Engineer: Which surface of the target does the binder cover? The target is a Marinomonas Hpt domain protein, and the binder is a 65-residue minibinder.

Target sequence: MSDQTTNKPDSSLIDSTHLTALLQIIGADALNAIKETYIRDVQDKLPELLKHATTDNFTLINELSHSLKSASANMGLTILSKRYAYIEHASENKQHERLLEEVRSLQTLQDNSLTALEDLFSEFKS

Starting binder sequence: SEEEYKRYLKSAAELMLMHVRKLKERGEMNGKVGKYVARLKKAIKDVDSPELKRLIKKVEDAYNA

A model of the two together, with the target as the first chain:
């Protein structure tokens, strides 16, 4: 049993009905490629968000969070998308301390969300 | 429902557009896929569900070719 994270994905972090509908529309190969692009993108951008939250670059925080909010919602990760929406709103109001706190806490939610996403995709292979 | 399907179809198209844009950004774009970018953008903006369905199929076929 792994001791880094639970081996029980939190299925409340992903909308399986949404992803199943996408599978019917896009097909497995293309949807998997999109999922891998999404995962790389959010993992690349979290350090950028932290950098910009540290340096008060509210414009870049706003642009990154807006993009990630939309992509996360479209992947069925509604909880993660709502967190990016909150960050987007806070950046518009230039809330430095709030933004830094929220971005620092985001890594755990993102990791758990991506785990739930990967687990759901493994079920598609069944 | 028809409205649910249209919502899912728009999400699928937006994800495909995000995907193709990121591949282009990284120099990894499949040339067969890249030619549909402008049509996807227009179909999403116009909420043109028949065109979105057609374009999604064409992009999927390009992945499988």
């Amino acid at each position: 049993m792994s001791d880094q994270t639970t081996n029980k994905p939190d299925s409340s972090l992903i909308d399986s009905t949404h992803l199943t509908a996408l599978l019917q529309i896009i097909g497995a190969d293309a949807l998997n490629a999109i999922k891998e692009t999404y995962i790389r993108d959010v993992q690349d951008k979290l350090p950028e968000l932290l950098k910009h939250a540290t340096t008060d670059n509210f414009t870049l925080i706003n642009e990154l969070s807006h993009s990630l909010k939309s992509a996360s919602a479209n992947m069925g990760l509604t909880i993660l998308s709502k967190r990016y929406a909150y960050i987007e709103h806070a950046s518009e109001n230039k809330q430095h301390e709030r933004l830094l706190e929220e971005v620092r806490s985001l890594q755990t939610l993102q990791d758990n969300s991506l785990t739930a996403l990967e687990d759901l995709f493994s079920e598609f292979k069944s | 429902s028809e409205e649910e399907y249209k919502r899912y179809l728009k999400s699928a198209a937006e994800l495909m557009l995000m995907h193709v844009r990121k591949l282009k950004e990284r120099g990894e774009m499949n040339g067969k896929v890249g030619k549909y970018v402008a049509r996807l953008k227009k179909a999403i903006k116009d909420v043109d569900s028949p065109e979105l369905k057609r374009l999604i199929k064409k992009v999927e076929d390009a992945y499988n070719a």

Analyst: A mostly helical face. The target's Ile25, Ile26, Ala33, Ile34 and Met75 offer nonpolar surface, with Thr37, Tyr38 and Asn74 alongside and a charged stretch at Arg40, Asp41, Asp44 and Lys45. The binder's first helix makes most of the contacts. Every structure and outcome here is computed, and none is measured.

Engineer: Binder Met18, in the first helix, rests on target Tyr38. Would the M18F mutant be a stronger or a weaker candidate?

Analyst: Neither; it is predicted to be equivalent. Phe18 keeps Tyr38 and also reaches the target's Thr37, Asp41 and Ala71. The ring appears to fit, but the broader contact brings no clear gain, so Met18 stays.

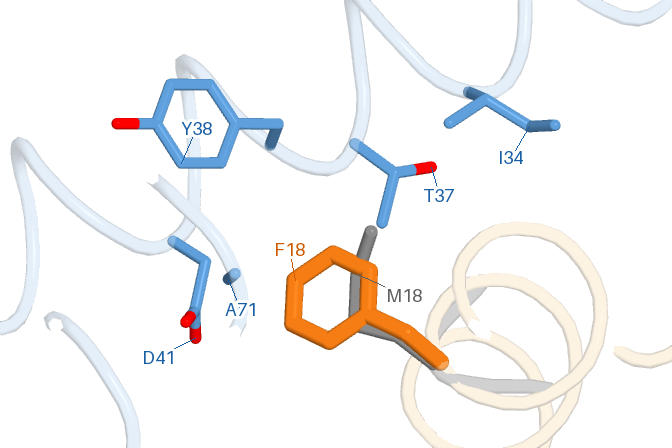
M18F near target Thr37, Tyr38, Asp41 and Ala71, with the old side chain gray, the new one orange and target residues blue. Throughout, dashed lines are the polar contacts of just the one model drawn; the text follows the consensus of the predictions, so the two can differ.

Engineer: Next door, binder His19 touches target Ala33 and Ile34 and hydrogen-bonds to Thr37. Would H19L disrupt binding?

Analyst: No, it enhances predicted binding. Leu19 keeps Ala33 and Ile34, though its hydrogen bond is gone, as is binder Lys22's salt bridge to target Asp41. A nonpolar side chain probably suits this patch better than histidine, which is costly to strip of water. This becomes the parent sequence, the design that further substitutions build on.

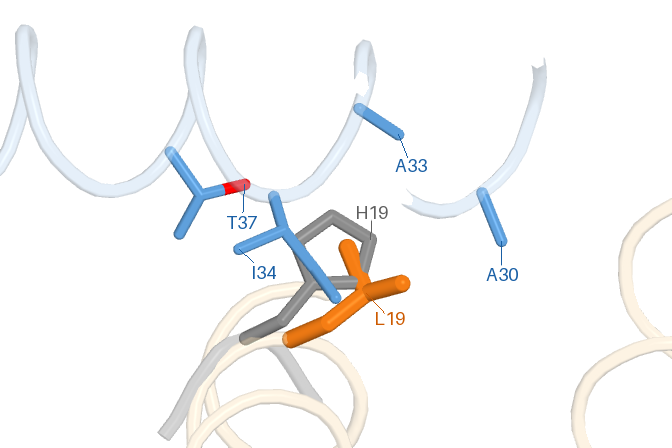
H19L beside target Ala33, Ile34 and Thr37.

Engineer: Binder Glu60, in the third helix, lies against target Ile26. Any binding penalty from E60M?

Analyst: Yes, a predicted penalty. Met60 touches target Ala30 instead, and binder Ile56 and Tyr63 lose their contacts with target Ile25 and Ala30. The substitution may unsettle how this helix sits. Glu60 stays.

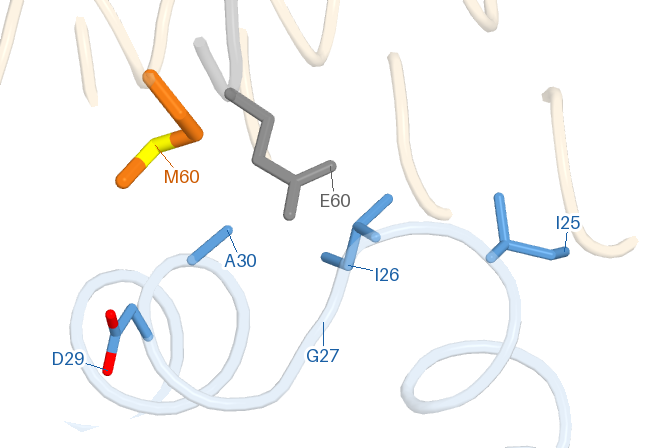
E60M with target Ile25, Ile26 and Ala30.

Engineer: Binder Leu19 covers target Ala33 and Ile34. Evaluate L19F: better binder, worse binder, or equivalent?

Analyst: Equivalent, in the prediction. Phe19 keeps both and extends to target Thr37. The site seems to accept a ring without rewarding it, so we keep leucine.

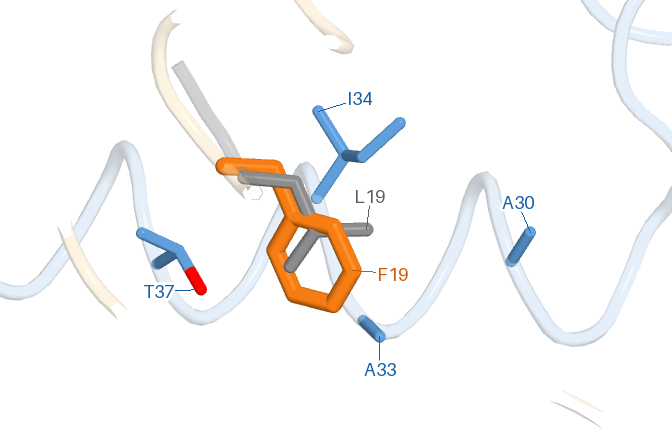
L19F next to target Ala33, Ile34 and Thr37.

Engineer: Binder Leu15, in the first helix, nestles against target Ile34, Asn74 and Met75. Before I put L15Y on the order sheet, does it hurt binding?

Analyst: Yes, modelled binding suffers. Tyr15 reaches target His18 and Leu22 and hydrogen-bonds to the Asn74 backbone, but leaves Met75. The binder shifts, and its Ser11 loses its hydrogen bond to Asn74. Tyrosine is probably too bulky to sit as leucine does, and Leu15 stays.

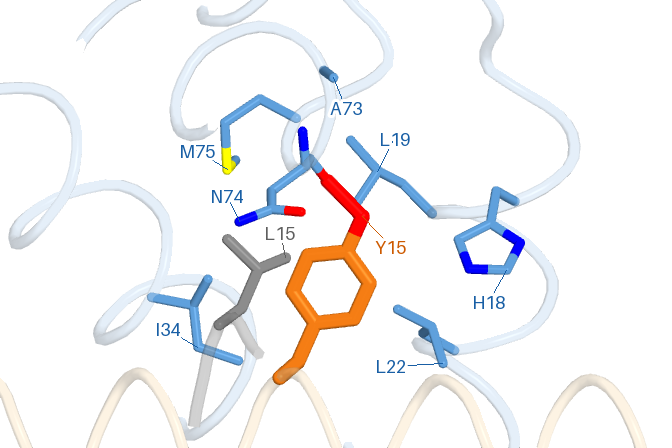
L15Y among target His18, Leu22, Ile34, Asn74 and Met75.

Engineer: Binder Lys42, in the second helix, has no steady contact with the target. Does the K42E mutant bind more tightly than the parent sequence?

Analyst: No, predicted binding is weaker. Glu42 has no steady contact either, so the contacts don't explain it. Reversing the charge might affect the binder's own stability or its long-range electrostatics. We keep lysine.

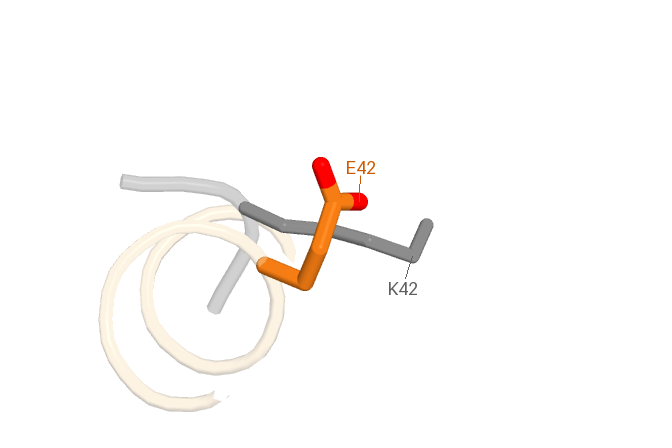
K42E, with no target residue close enough to draw.

Engineer: Binder Met18 now touches target Ile34, Thr37 and Tyr38. Would M18L make a stronger or a weaker candidate?

Analyst: Weaker, the prediction suggests. Leu18 holds only Thr37. The shorter, branched side chain seems unable to reach Tyr38, as both methionine and phenylalanine do. The parent sequence stands.

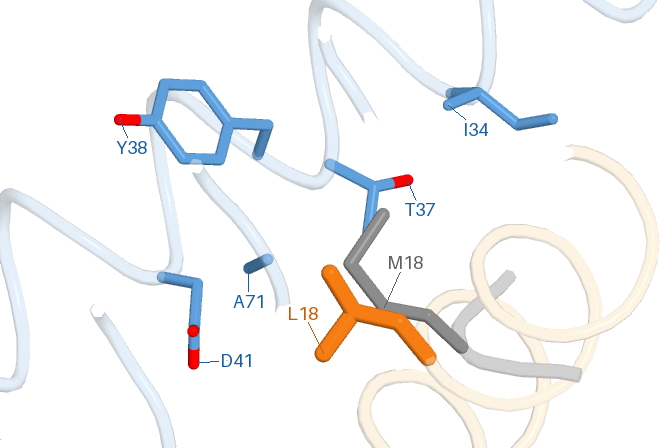
M18L near target Ile34, Thr37 and Tyr38.

Engineer: Binder Tyr8, early in the first helix, leans on target His18 and Ala21. Would Y8L disrupt binding?

Analyst: No, computed binding improves. Leu8 gives up His18, keeps Ala21 and picks up target Leu22 and Ile25, while binder Tyr5 comes off Ile25. A compact aliphatic side chain probably nests better among these nonpolar residues. Y8L joins H19L in the parent sequence.

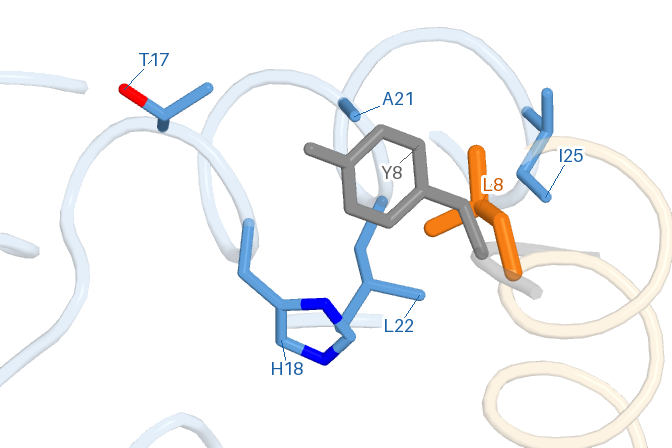
Y8L with target His18, Ala21, Leu22 and Ile25.

Engineer: Back to binder Glu60, still against target Ile26. Any binding penalty from E60Q?

Analyst: None predicted, and no bonus either. Gln60 stays on Ile26 and hydrogen-bonds to its backbone. Since glutamine is tolerated and methionine is not, a polar group that stays by Ile26 may matter more than the charge. Glu60 remains.

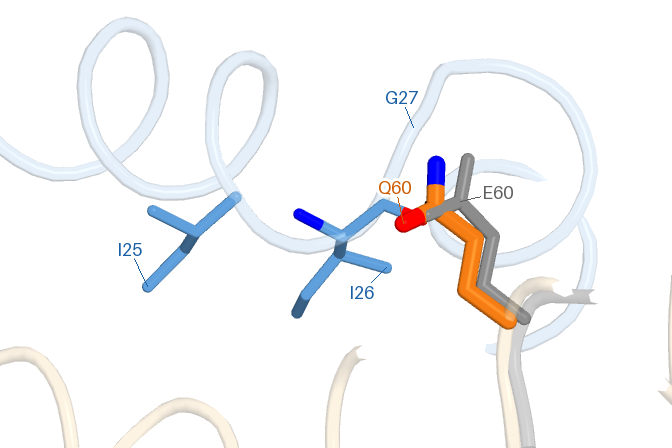
E60Q beside target Ile25, Ile26 and Gly27.

Engineer: Binder Met18 still touches target Ile34, Thr37 and Tyr38. Evaluate M18F on the present parent sequence: better, worse, or equivalent?

Analyst: A better binder, by prediction. Phe18 meets the target's Thr37, Tyr38, Asp41 and Ala71, just as it does in the earlier mutant, so its own contacts don't explain the different outcome. H19L and Y8L may seat the helix so that the ring pays off, though their roles can't be separated. M18F is carried forward.

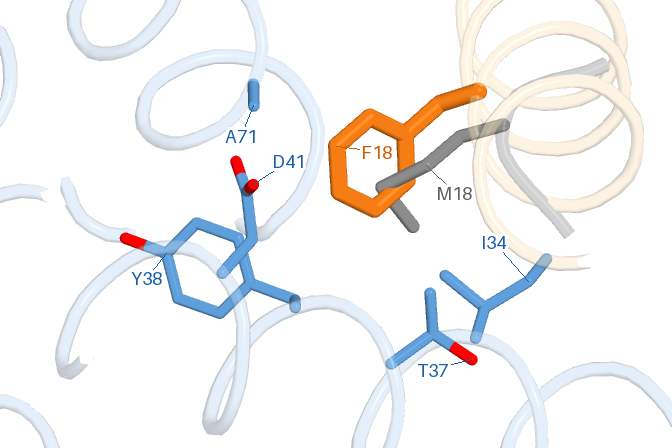
M18F among target Thr37, Tyr38, Asp41 and Ala71.

Engineer: Binder Lys22, in the first helix, touches target Thr37, forms a salt bridge with Asp41 and sits near the like-charged Lys45. Before I order K22M, does it hurt binding?

Analyst: No, it's essentially neutral in the model. Met22 keeps only Thr37, while binder Arg26 gains a salt bridge to target Asp44. Losing both an attraction and a repulsion may roughly cancel out. Lys22 stays.

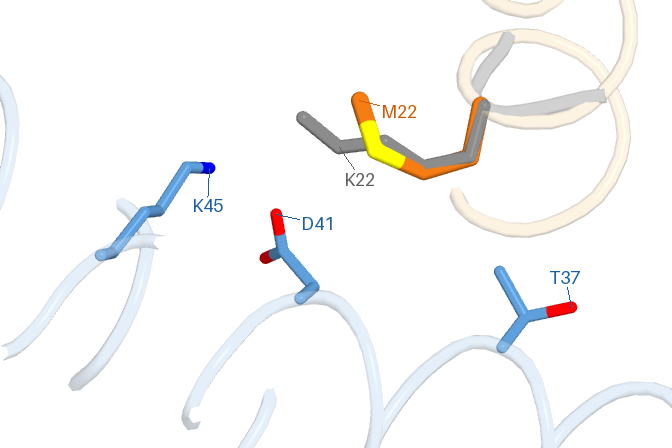
K22M with target Thr37, Asp41 and Lys45.

Engineer: Binder Arg39, in the second helix, hydrogen-bonds to the backbone of target Gln24 and Ile25 and rests on Ile26. Does R39V bind more tightly than the parent sequence?

Analyst: No, predicted binding is essentially unchanged. Val39 only grazes Ile25 and Ile26. The arginine's hydrogen bonds seem to add little, perhaps because water serves that backbone equally well. The substitution isn't adopted.

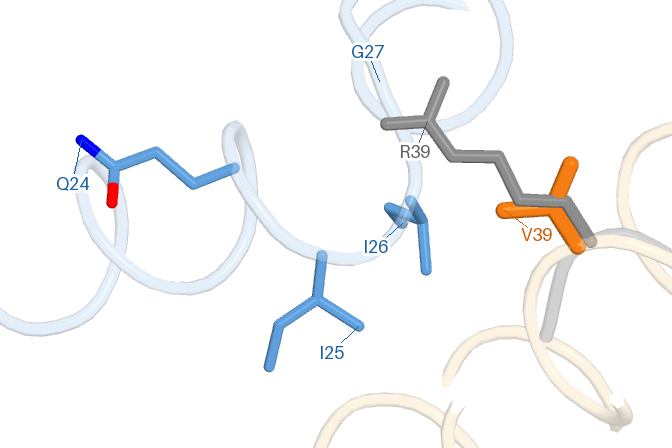
R39V near target Gln24, Ile25 and Ile26.

Engineer: Binder Arg26, in the first helix, lies against target Arg40, a like charge. Is R26A a stronger or a weaker candidate?

Analyst: Neither; it is expected to be equivalent. Ala26 has no steady target contact, so relief from repulsion may be offset by lost packing. Arg26 stays.

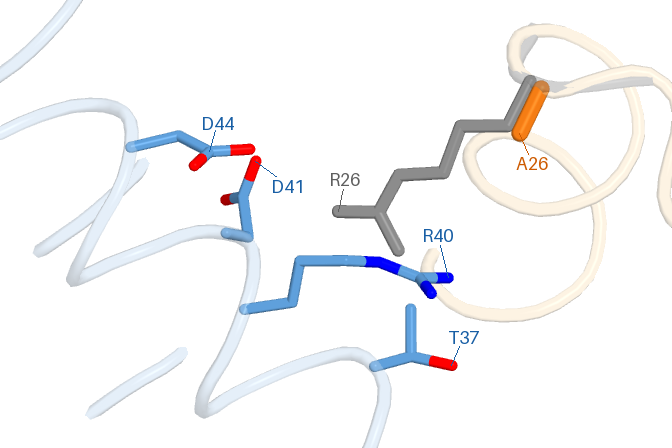
R26A with target Arg40, Asp41 and Asp44.

Engineer: Binder Leu8 currently sits on target Ala21 and Ile25. Would L8I disrupt binding?

Analyst: No, modelled binding looks undisturbed. Ile8 touches both, along with target Leu22. The patch appears to want a medium aliphatic side chain, wherever it branches. We keep leucine.

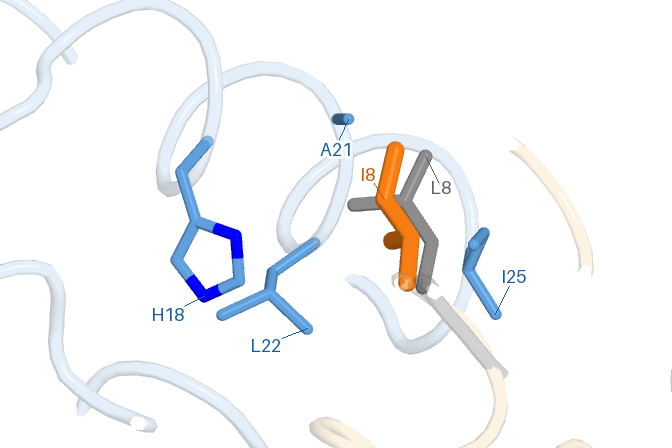
L8I beside target Ala21, Leu22 and Ile25.

Engineer: Binder Leu19 now spans target Ala33, Ile34 and Thr37. Any binding penalty from L19G?

Analyst: Yes, a large predicted penalty. Gly19 hardly brushes Ile34 and Thr37. Removing the side chain likely leaves the patch uncovered, and glycine also tends to destabilize helices. Leu19 stays.

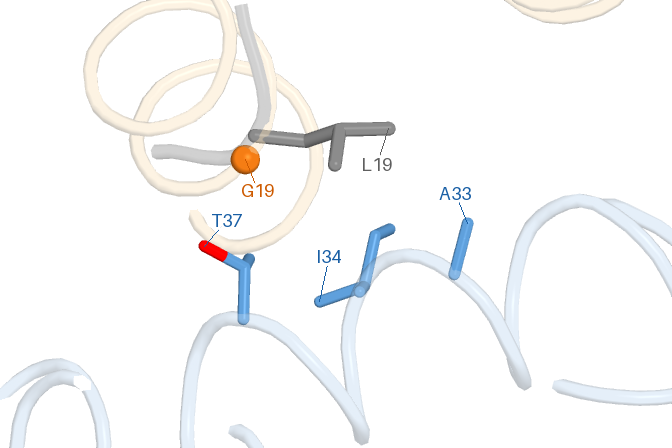
L19G opposite target Ala33, Ile34 and Thr37.

Engineer: Binder Leu15 still contacts target Ile34, Asn74 and Met75. Evaluate L15T: better, worse, or equivalent?

Analyst: A worse binder, as computed. Thr15 keeps Ile34 and Asn74 but, like tyrosine, loses Met75. With a smaller and a larger residue both falling short, leucine's size and nonpolar character seem well matched here, and it stays.

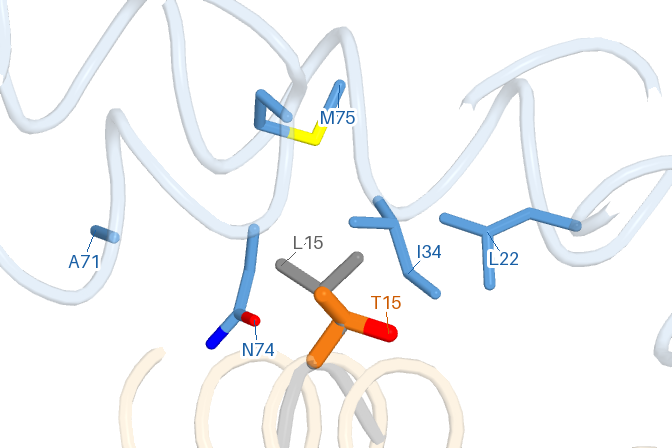
L15T near target Ile34, Asn74 and Met75.

Engineer: Binder Arg39 still bonds to the backbone of target Gln24 and Ile25 and touches Ile26. Before R39L goes on the order sheet, does it hurt binding?

Analyst: No, it's predicted to be about neutral, even though Leu39 makes no steady target contact. As with valine, this suggests the position contributes little. The parent sequence keeps arginine.

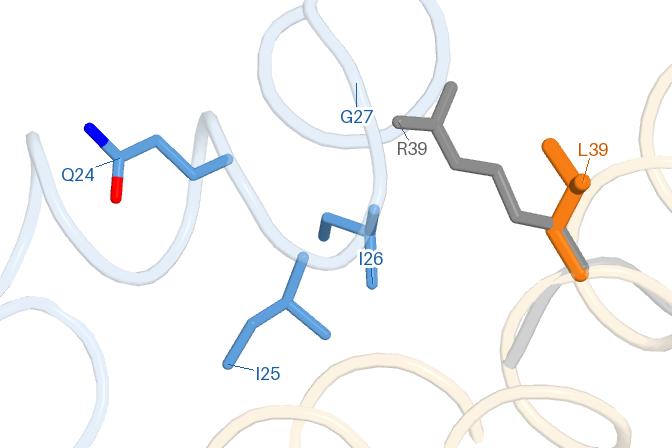
R39L with target Gln24, Ile25 and Ile26.

Engineer: Binder Leu19 remains on target Ala33, Ile34 and Thr37. Does L19Y bind more tightly than the parent sequence?

Analyst: No, computed binding is much the same. Tyr19 covers the same residues. Elsewhere, binder Arg26 gains salt bridges to target Asp41 and Asp44, and binder Lys35 to target Asp29, without a net benefit. A sizeable hydrophobic surface seems to be what position 19 needs, and leucine stays.

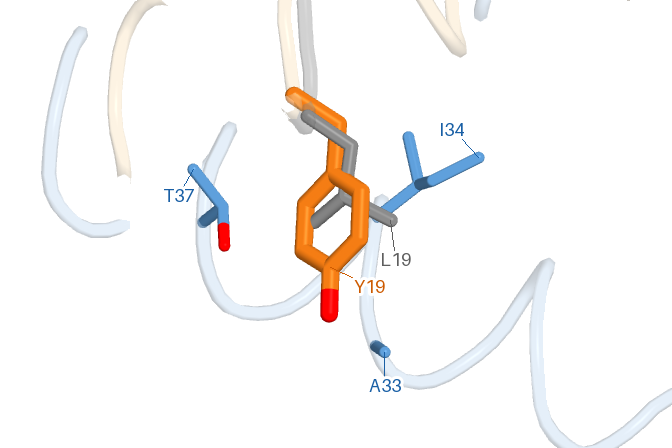
L19Y against target Ala33, Ile34 and Thr37.

Engineer: Binder Glu28, in the loop after the first helix, forms a salt bridge with target Arg40. Would E28Q be a stronger or a weaker candidate?

Analyst: Far weaker, according to the prediction. Gln28 has no steady target contact, and binder Tyr36 comes away from target Asp29 and Ala30. Glutamine has nearly glutamate's shape, so the charge is probably what matters, anchoring the loop to Arg40. Glu28 stays.

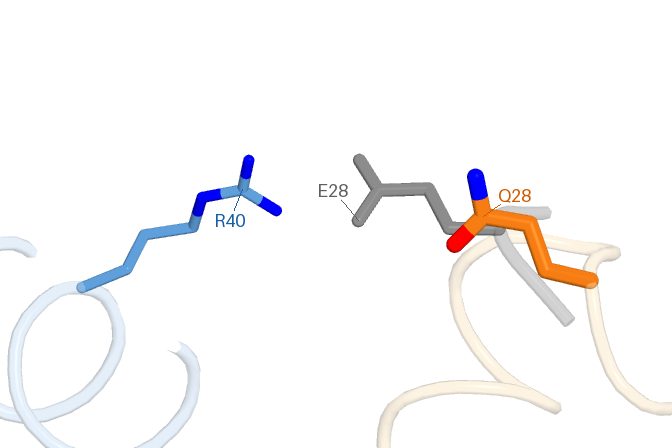
E28Q beside target Arg40.

Engineer: Which design comes out best overall?

Analyst: The one carrying Y8L+M18F+H19L. It is predicted to bind far better than the starting design, with a confidently modelled interface.

Final binder sequence: SEEEYKRLLKSAAELMLFLVRKLKERGEMNGKVGKYVARLKKAIKDVDSPELKRLIKKVEDAYNA

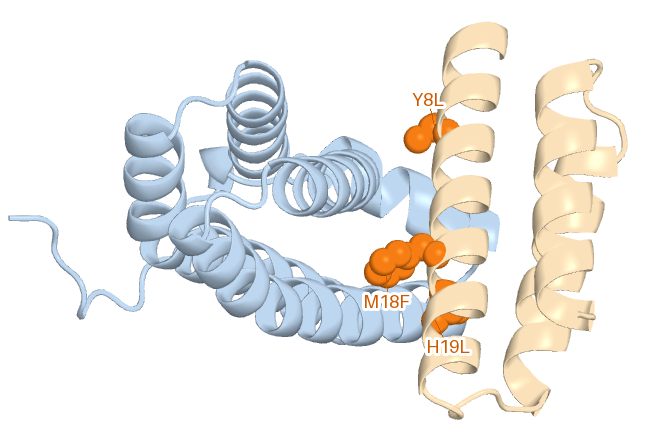
The final complex, with the target pale blue, the binder pale orange and the side chains that differ from the start as orange spheres.

Engineer: So what does this target want from a binder?

Analyst: The predictions favor a hydrophobic stripe along the binder's first helix. Position 8 suits leucine or isoleucine, against target Ala21 and Ile25. Position 15 suits leucine, against target Ile34 and Met75. Position 18 does best with phenylalanine reaching target Tyr38, though its advantage appears only with the leucines at 8 and 19 in place. Position 19 takes leucine, phenylalanine or tyrosine over target Ala33, Ile34 and Thr37. Beyond the helix, position 28 needs its negative charge facing target Arg40.

Binder positions 22, 26 and 39 tolerate the substitutions tried, despite their polar or charged contacts. The predictions argue most strongly against glycine at 19 and glutamine at 28, and also against tyrosine or threonine at 15, leucine at 18, glutamate at 42 and methionine at 60.